Scientist: The target is a type II toxin-antitoxin system HicB family antitoxin from Massilia.

Target sequence: MDNFDASAYNISIVRRPVDGHLYFVGTVKEFPHIKVYEDSWAASYQALQAIIEDLFAESNELGEAFPAPFSEDAGYSGRVTIQLPKWLHARLDSQANIEEVSLSSHIVTLLTIASTNRAYALPPLDAPLSKAEA

Starting minibinder: MRLILRRQTRQGLLEVYEDDEGRLVIIIRQGTSIYEFTYAPERAPDPDDEESVAAFAMSVVERNVPRR

A model of the two together, with the target as the first chain:
């Protein structure tokens, strides 16, 4: 059967001040009780991966079920179901055929353009100033 | 939050707090690294039983804090 993969768990690392010191603060969605504070992105990620591996090893020794990873990244699967008016569905399909792309690809392109052209996109407030080597 | 105990350990400075919701907040500092573990009251010992809290916190640290 598949080996355990700690990298499948949903780790979030945010650079932010804590008591006047800038940390890379790491959390795991599946284990909300855990928080690590490190001076680099890589250190935060490695610490959380090691903790997850240790938790799995302990669960295995005790014969207990271990939580499965949630569906992908930040809790968003990328899948959404919507209802379209029949005329819009037909229009989008015709456009996709003319462009020689899939309906899905065409829709994603249009949504990307529309969502990007709104004047509400702001820079992330706590974006990393430098990328730690992972 | 109120401090329940503070203890220097082989793995760093250990502090345990009780927050306003009765949760235990276990903090271990290894140099600049900080590890924080929060447990709901039903999954942790009585905050007023300092000996039980100390044993619990040490166990959490031993299991979860990466070795240098």
């Amino acid at each position: 059967m598949d080996n355990f993969d700690a990298s499948a768990y949903n780790i979030s690392i945010v650079r932010r001040p804590v008591d006047g010191h800038l940390y890379f603060v790491g959390t795991v969605k599946e284990f909300p009780h855990i928080k690590v504070y490190e001076d680099s992105w890589a250190a935060s990620y490695q610490a959380l991966q090691a903790i997850i591996e240790d938790l799995f090893a302990e669960s295995n020794e005790l014969g207990e079920a271990f939580p499965a990873p949630f569906s992908e990244d930040a809790g968003y699967s990328g899948r959404v179901t919507i209802q379209l008016p029949k005329w819009l569905h037909a229009r989008l399909d015709s456009q996709a055929n003319i462009e020689e792309v899939s309906l899905s690809s065409h829709i994603v392109t249009l949504l990307t353009i529309a969502s990007t052209n709104r004047a509400y996109a702001l820079p992330p407030l706590d974006a990393p100033l430098s990328k730690a080597e992972a | 939050m109120r401090l329940i105990l503070r203890r220097q350990t082989r793995q760093g400075l250990l502090e345990v707090y009780e927050d306003d919701e009765g949760r235990l907040v276990i903090i271990i500092r290894q140099g600049t690294s900080i590890y924080e573990f929060t447990y709901a009251p039903e999954r942790a010992p009585d905050p007023d039983d300092e000996e039980s809290v100390a044993a619990f916190a040490m166990s959490v640290v031993e299991r979860n804090v990466p070795r240098r």

All structures and binding outcomes here are computed, with no measurement behind them.

What does S33W/I34F/E36V do in the binder's fourth strand?

Colleague: Predicted affinity falls sharply. In the starting binder, Ser33 hydrogen-bonds to target Glu38, Ile34 rests against target Tyr23 and Tyr37, and Glu36 hydrogen-bonds to that same Tyr37. The candidate has no reliable placement. Added bulk and lost polar groups may both contribute.

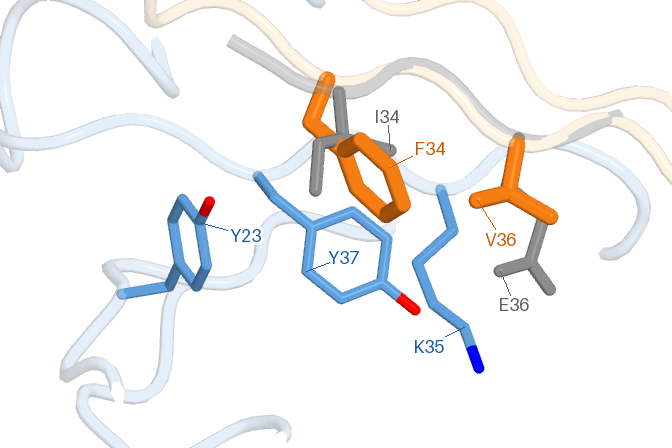
E36V and I34F are overlaid on the earlier pose near target Tyr23, Lys35 and Tyr37, with old side chains gray, new ones orange and target residues blue. Each close-up shows one of several predicted models, with close polar atoms joined by dashes; the text counts only contacts that most of the models share.

Scientist: What about S33P/R63Q?

Colleague: Predicted affinity holds about level, so the start remains the running best. Binder Pro33 trades the hydrogen bond to target Glu38 for packing, while binder Thr32 picks up a bond to that glutamate. In the binder's helix, Gln63 replaces a salt bridge to target Glu58 with a hydrogen bond. These exchanges may roughly balance.

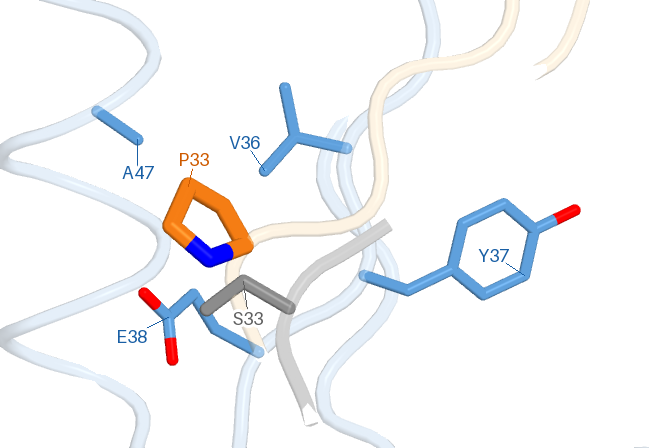
S33P appears beside target Val36, Tyr37, Glu38 and Ala47.

Scientist: And S33L/T38Y?

Colleague: The calculation strongly disfavors it and finds no dependable pose. Leucine cannot supply binder Ser33's hydrogen bond to target Glu38. Binder Thr38 pairs backbone to backbone with target His33, an arrangement a large ring might disturb.

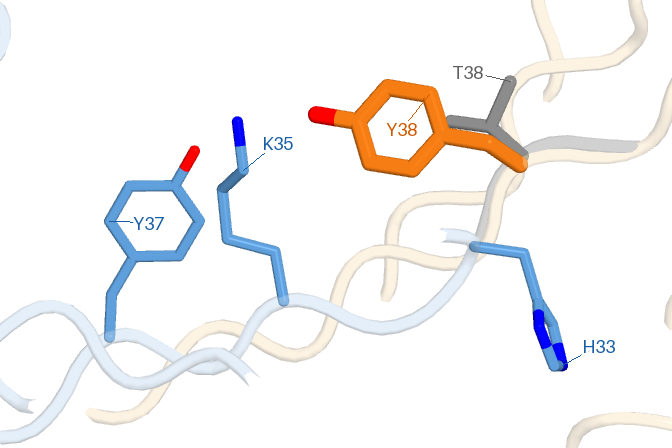
T38Y is overlaid on the earlier pose near target His33, Lys35 and Tyr37.

Scientist: How does E36R/T38Y/Y39L fare?

Colleague: It is expected to hurt badly, and its placement is uncertain. Binder Glu36 originally lies against target Lys35, and binder Tyr39 against target His33. Arginine could repel that lysine, though its effect cannot be separated from the other swaps.

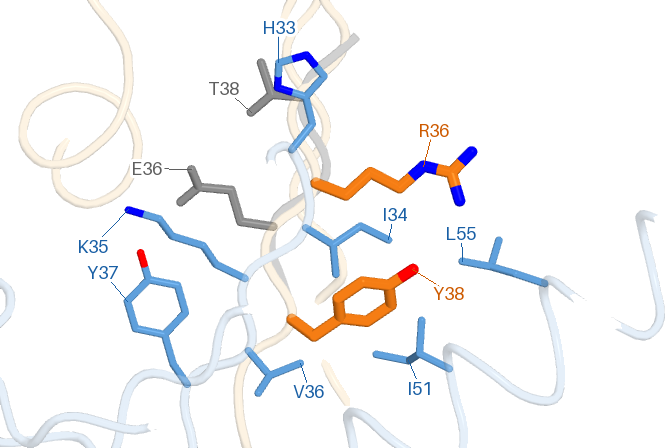
E36R and T38Y are shown with target residues including His33, Lys35 and Tyr37.

Scientist: What happens with I34L/E36K/P66Y?

Colleague: The modelled interface deteriorates severely, leaving no trustworthy pose. The swaps reshape the side chain facing target Tyr23 and Tyr37, put positive charge near target Lys35, and enlarge a loop residue that grazes the target's helix. Any of these could matter.

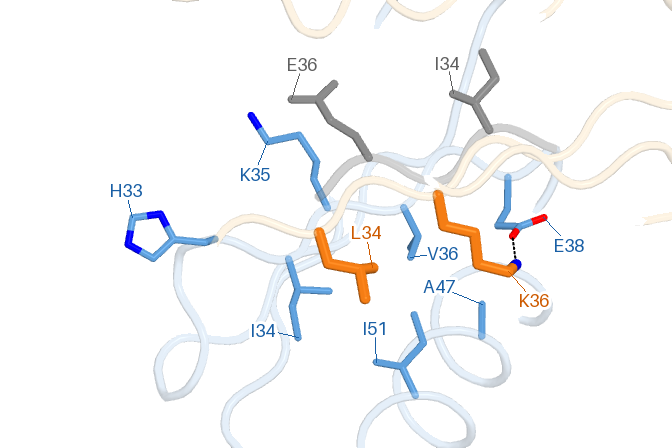
E36K and I34L appear with target residues including Lys35, Val36 and Glu38.

Scientist: And E36G/F37Y/T38F?

Colleague: Predicted affinity drops steeply, with no convincing binding arrangement. Binder Glu36 and Thr38 normally pair with the backbone of target Lys35 and His33, while binder Phe37 meets target Ile34. Flexible glycine may loosen this strand, and its enlarged neighbors may fit poorly.

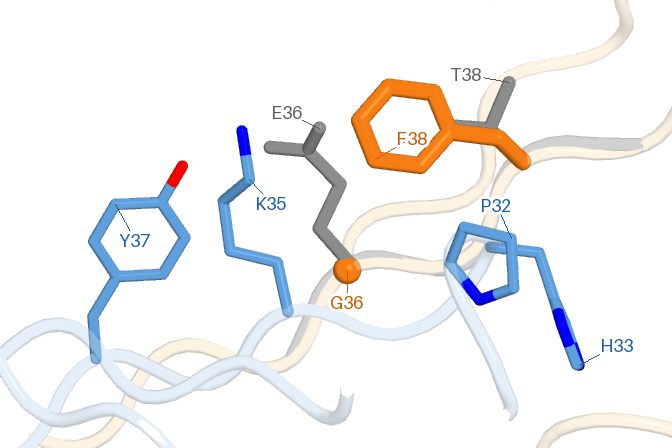
T38F and E36G are overlaid on the earlier pose beside target Pro32, His33, Lys35 and Tyr37.

Scientist: What does I28Q/P66L do?

Colleague: Predicted affinity rises, making this the running best. Binder position 28, in the third strand, has no lasting target contact before or after. Binder Leu66 gives up proline's faint touch on target Ala47, Ala50 and Ile51. The pose shifts and binder Arg68 settles against target Ala50, so the benefit may be indirect.

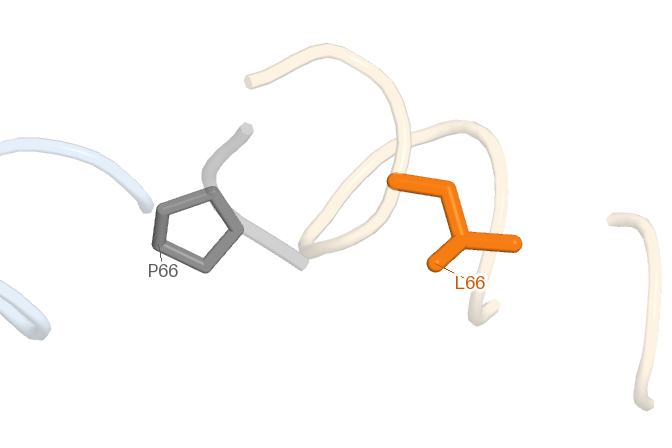
P66L is shown with the old binder overlaid on the new pose.

Scientist: What if R67P is added?

Colleague: It is disfavored by the calculation and dropped. Binder Arg67 brushes target Asp54, Ala57 and Glu61, whereas proline holds no contact. As the pose shifts, binder Arg68 gains a salt bridge to target Asp54, but binder Tyr35 loses its hydrogen bond to target Glu38, perhaps the greater cost.

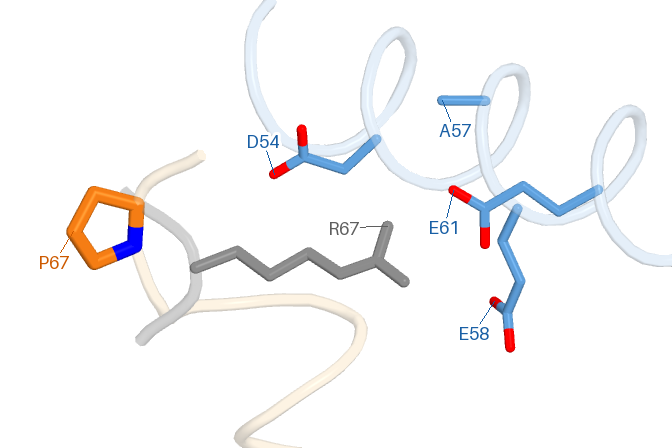
R67P appears near target Asp54, Ala57, Glu58 and Glu61.

Scientist: How about N64L in the binder's helix?

Colleague: The modelled interface improves, and this candidate becomes the running best. Asparagine lies against target Ile51, while leucine meets target Leu55. A nonpolar side chain of this shape plausibly suits that hydrophobic helix face better, and here the gain belongs to a single swap.

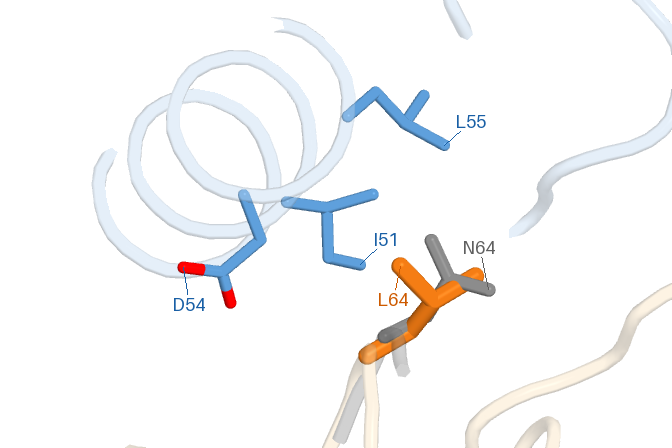
N64L is shown with target Ile51, Asp54 and Leu55.

Scientist: And T32Y/I34K/E36M?

Colleague: Predicted affinity falls. Binder Tyr32 leans on target His21 and Asp39 but loses threonine's hydrogen bond to the latter. Binder Lys34 forms a salt bridge with target Asp19 while giving up packing against Tyr23, and binder Met36 loses the hydrogen bond to target Tyr37. Backbone pairing survives, suggesting the new side-chain contacts do not repay the old.

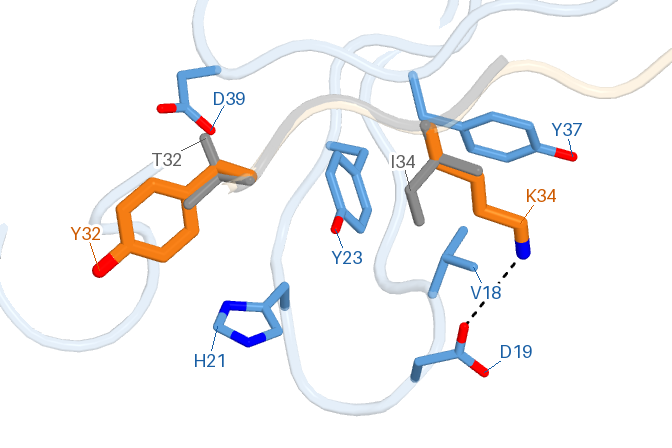
I34K and T32Y appear among target residues including Asp19, His21, Tyr23 and Asp39.

Scientist: What comes of Y39N/R67L/R68F?

Colleague: The calculation heavily disfavors it and cannot place it reliably. It removes the binder ring lying against target His33 and both tail arginines near target Asp54. Lost packing, weaker charge attraction or both could be responsible.

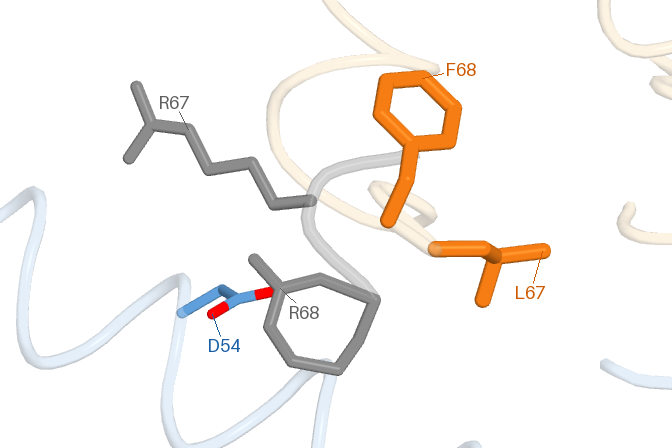
R68F and R67L are overlaid on the earlier pose near target Asp54.

Scientist: What about M1R?

Colleague: Predicted affinity is essentially unchanged, and the swap is not kept. Neither side chain at the binder's amino terminus steadily engages the target.

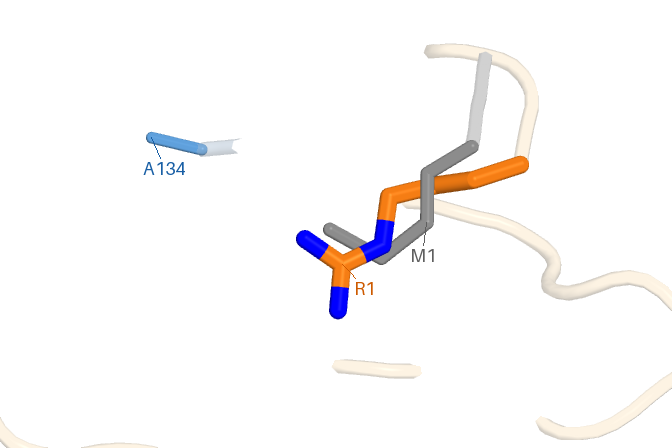
M1R is shown with target Ala134.

Scientist: And L13I/E18L in the binder's second strand?

Colleague: The calculation has no real preference, so the running best stands. Both positions stay out of the interface.

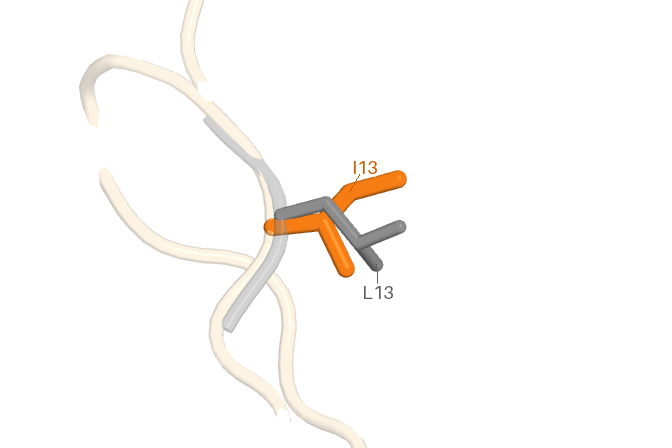
L13I is shown with no target residue nearby.

Scientist: How does L13I/E18L/L66P compare?

Colleague: It is expected neither to help nor to hurt, and is set aside. Binder positions 13 and 18 remain unengaged. Restored Pro66 reaches target Ala47, where leucine has no stable contact, without an evident net gain.

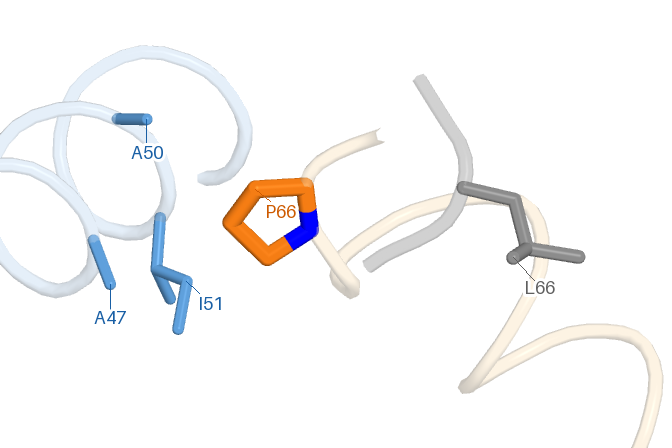
L66P appears near target Ala47, Ala50 and Ile51, with the old binder overlaid on the new pose.

Scientist: And Q11L/A44V/L66P?

Colleague: This candidate is favored by the calculation and becomes the running best. Binder loop positions 11 and 44 make no persistent target contact either way. Pro66 now nestles against target Ala47, Ala50 and Ile51, although binder Phe37 loses contact with that isoleucine. The compact ring may suit this nonpolar patch, but the previous candidate also carries it, so proline alone cannot take the credit.

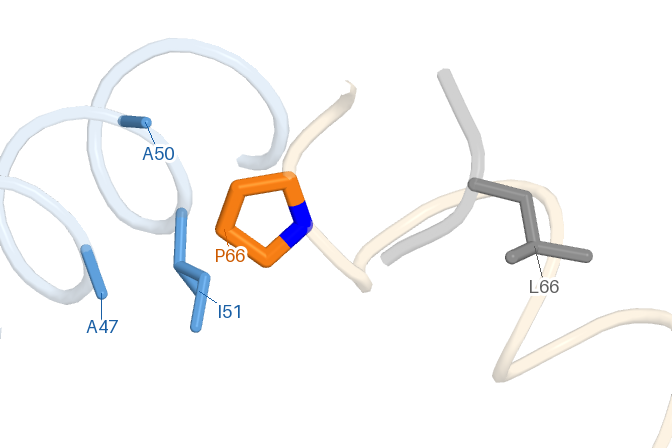
Target Ala47, Ala50 and Ile51 are drawn beside L66P, with the old binder overlaid on the new pose.

Scientist: What does F37Y/Y39V/L64I do?

Colleague: The modelled interface deteriorates greatly. Binder Tyr37 touches target His33 as well as Ile34, but binder Val39 no longer holds that histidine. Binder Ile64 merely skims target Ile34 and Ile51 instead of meeting Leu55, and binder Thr32 loses its backbone hydrogen bond to target Tyr23. Shape and reach seem to matter beyond hydrophobicity.

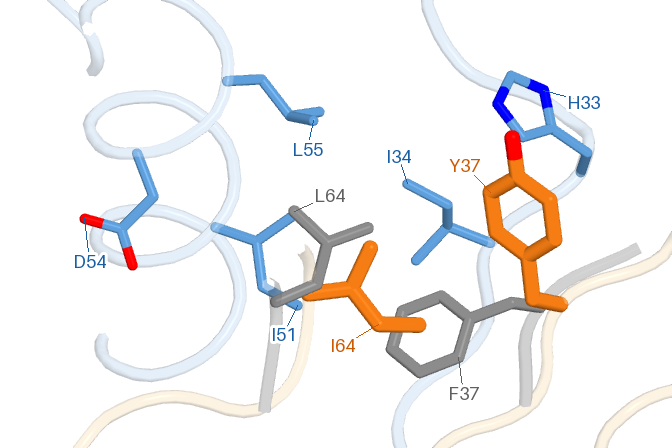
F37Y and L64I are shown with target His33, Ile34, Ile51, Asp54 and Leu55.

Scientist: How about R29I/F37M/Y39L?

Colleague: Predicted affinity falls a long way. Binder position 29 loses a glancing contact with target Asp19, Met37 meets target His33 instead of Ile34, and Leu39 hardly reaches that histidine. Binder Tyr35 gains packing against target Ile51, but the binder loses Tyr35's bond to target Glu38, Thr32's to target Tyr23, and Leu64's contact with target Leu55. The two replaced rings may help seat the whole interface.

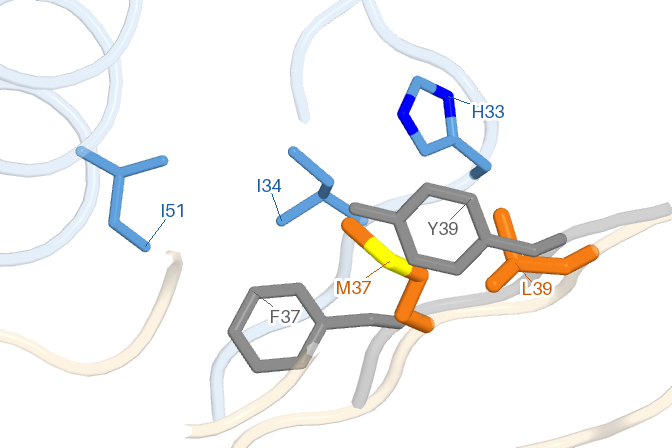
F37M and Y39L appear beside target His33, Ile34 and Ile51.

Scientist: What does M1R do on this running best?

Colleague: The modelled interface is about as good as before, so methionine stays. The binder's first residue still forms no lasting target contact.

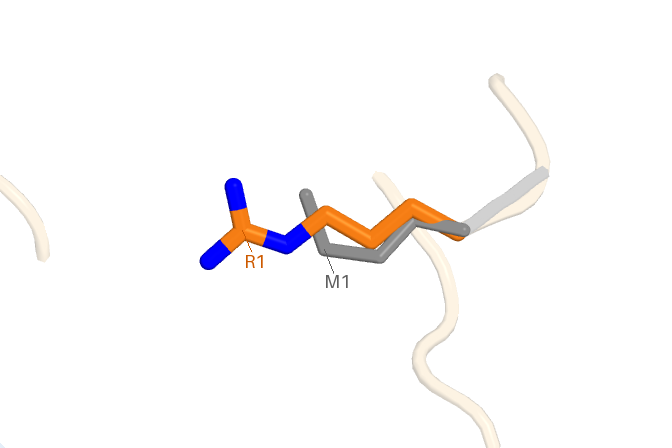
M1R is shown with no target residue close by.

Scientist: And L64K/P66S?

Colleague: The pair is expected to hurt severely. Binder Lys64 keeps contact with target Leu55 and adds salt bridges to target Asp54 and Glu58. Binder Arg63 switches from that glutamate to the aspartate, and binder Phe37 regains target Ile51. Ser66, however, abandons proline's patch on the target helix. Lost packing and the cost of partly burying a charge may outweigh the new ion pairs.

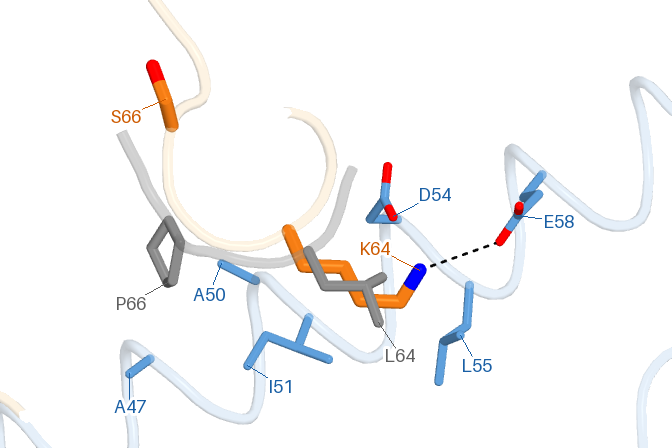
L64K and P66S are shown along target Ala47, Ala50, Ile51, Asp54, Leu55 and Glu58.

Scientist: Which design is best overall?

Colleague: The one carrying Q11L/I28Q/A44V/N64L, whose predicted affinity is far above the start's and whose interface is confidently modelled.

Final sequence: MRLILRRQTRLGLLEVYEDDEGRLVIIQRQGTSIYEFTYAPERVPDPDDEESVAAFAMSVVERLVPRR

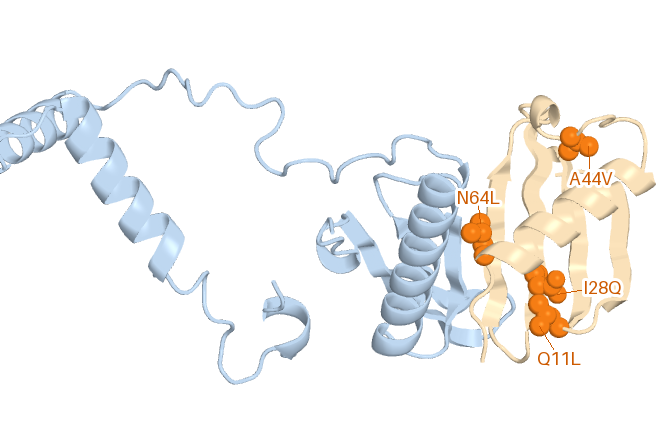
The final complex shows the target in pale blue and the binder in pale orange, with side chains that differ from the start as orange spheres.

Scientist: What does this target want from a binder?

Colleague: The predictions favor a strand whose positions 34, 36 and 38 pair with the backbone of target Tyr37, Lys35 and His33. They favor hydrophobic Ile34 against target Tyr23 and Tyr37, acidic Glu36 beside target Lys35, and aromatic Phe37 and Tyr39 against target Ile34 and His33. Binder hydroxyls supply hydrogen bonds, from Thr32 to target Asp39 and from Ser33 and Tyr35 to target Glu38.

Along the target's helix, they favor binder Leu64 against target Leu55 and compact Pro66 against target Ala47, Ala50 and Ile51. Binder Arg63 pairs with target Glu58, though glutamine appears tolerated.

They disfavor candidates with bulky residues at binder position 33 or 38, no acid at 36, no ring at 39, or proline at 67. Most of these warnings come from combined swaps, so individual blame is uncertain. Extra salt bridges do not raise predicted affinity here when existing packing or hydrogen bonds are lost alongside them.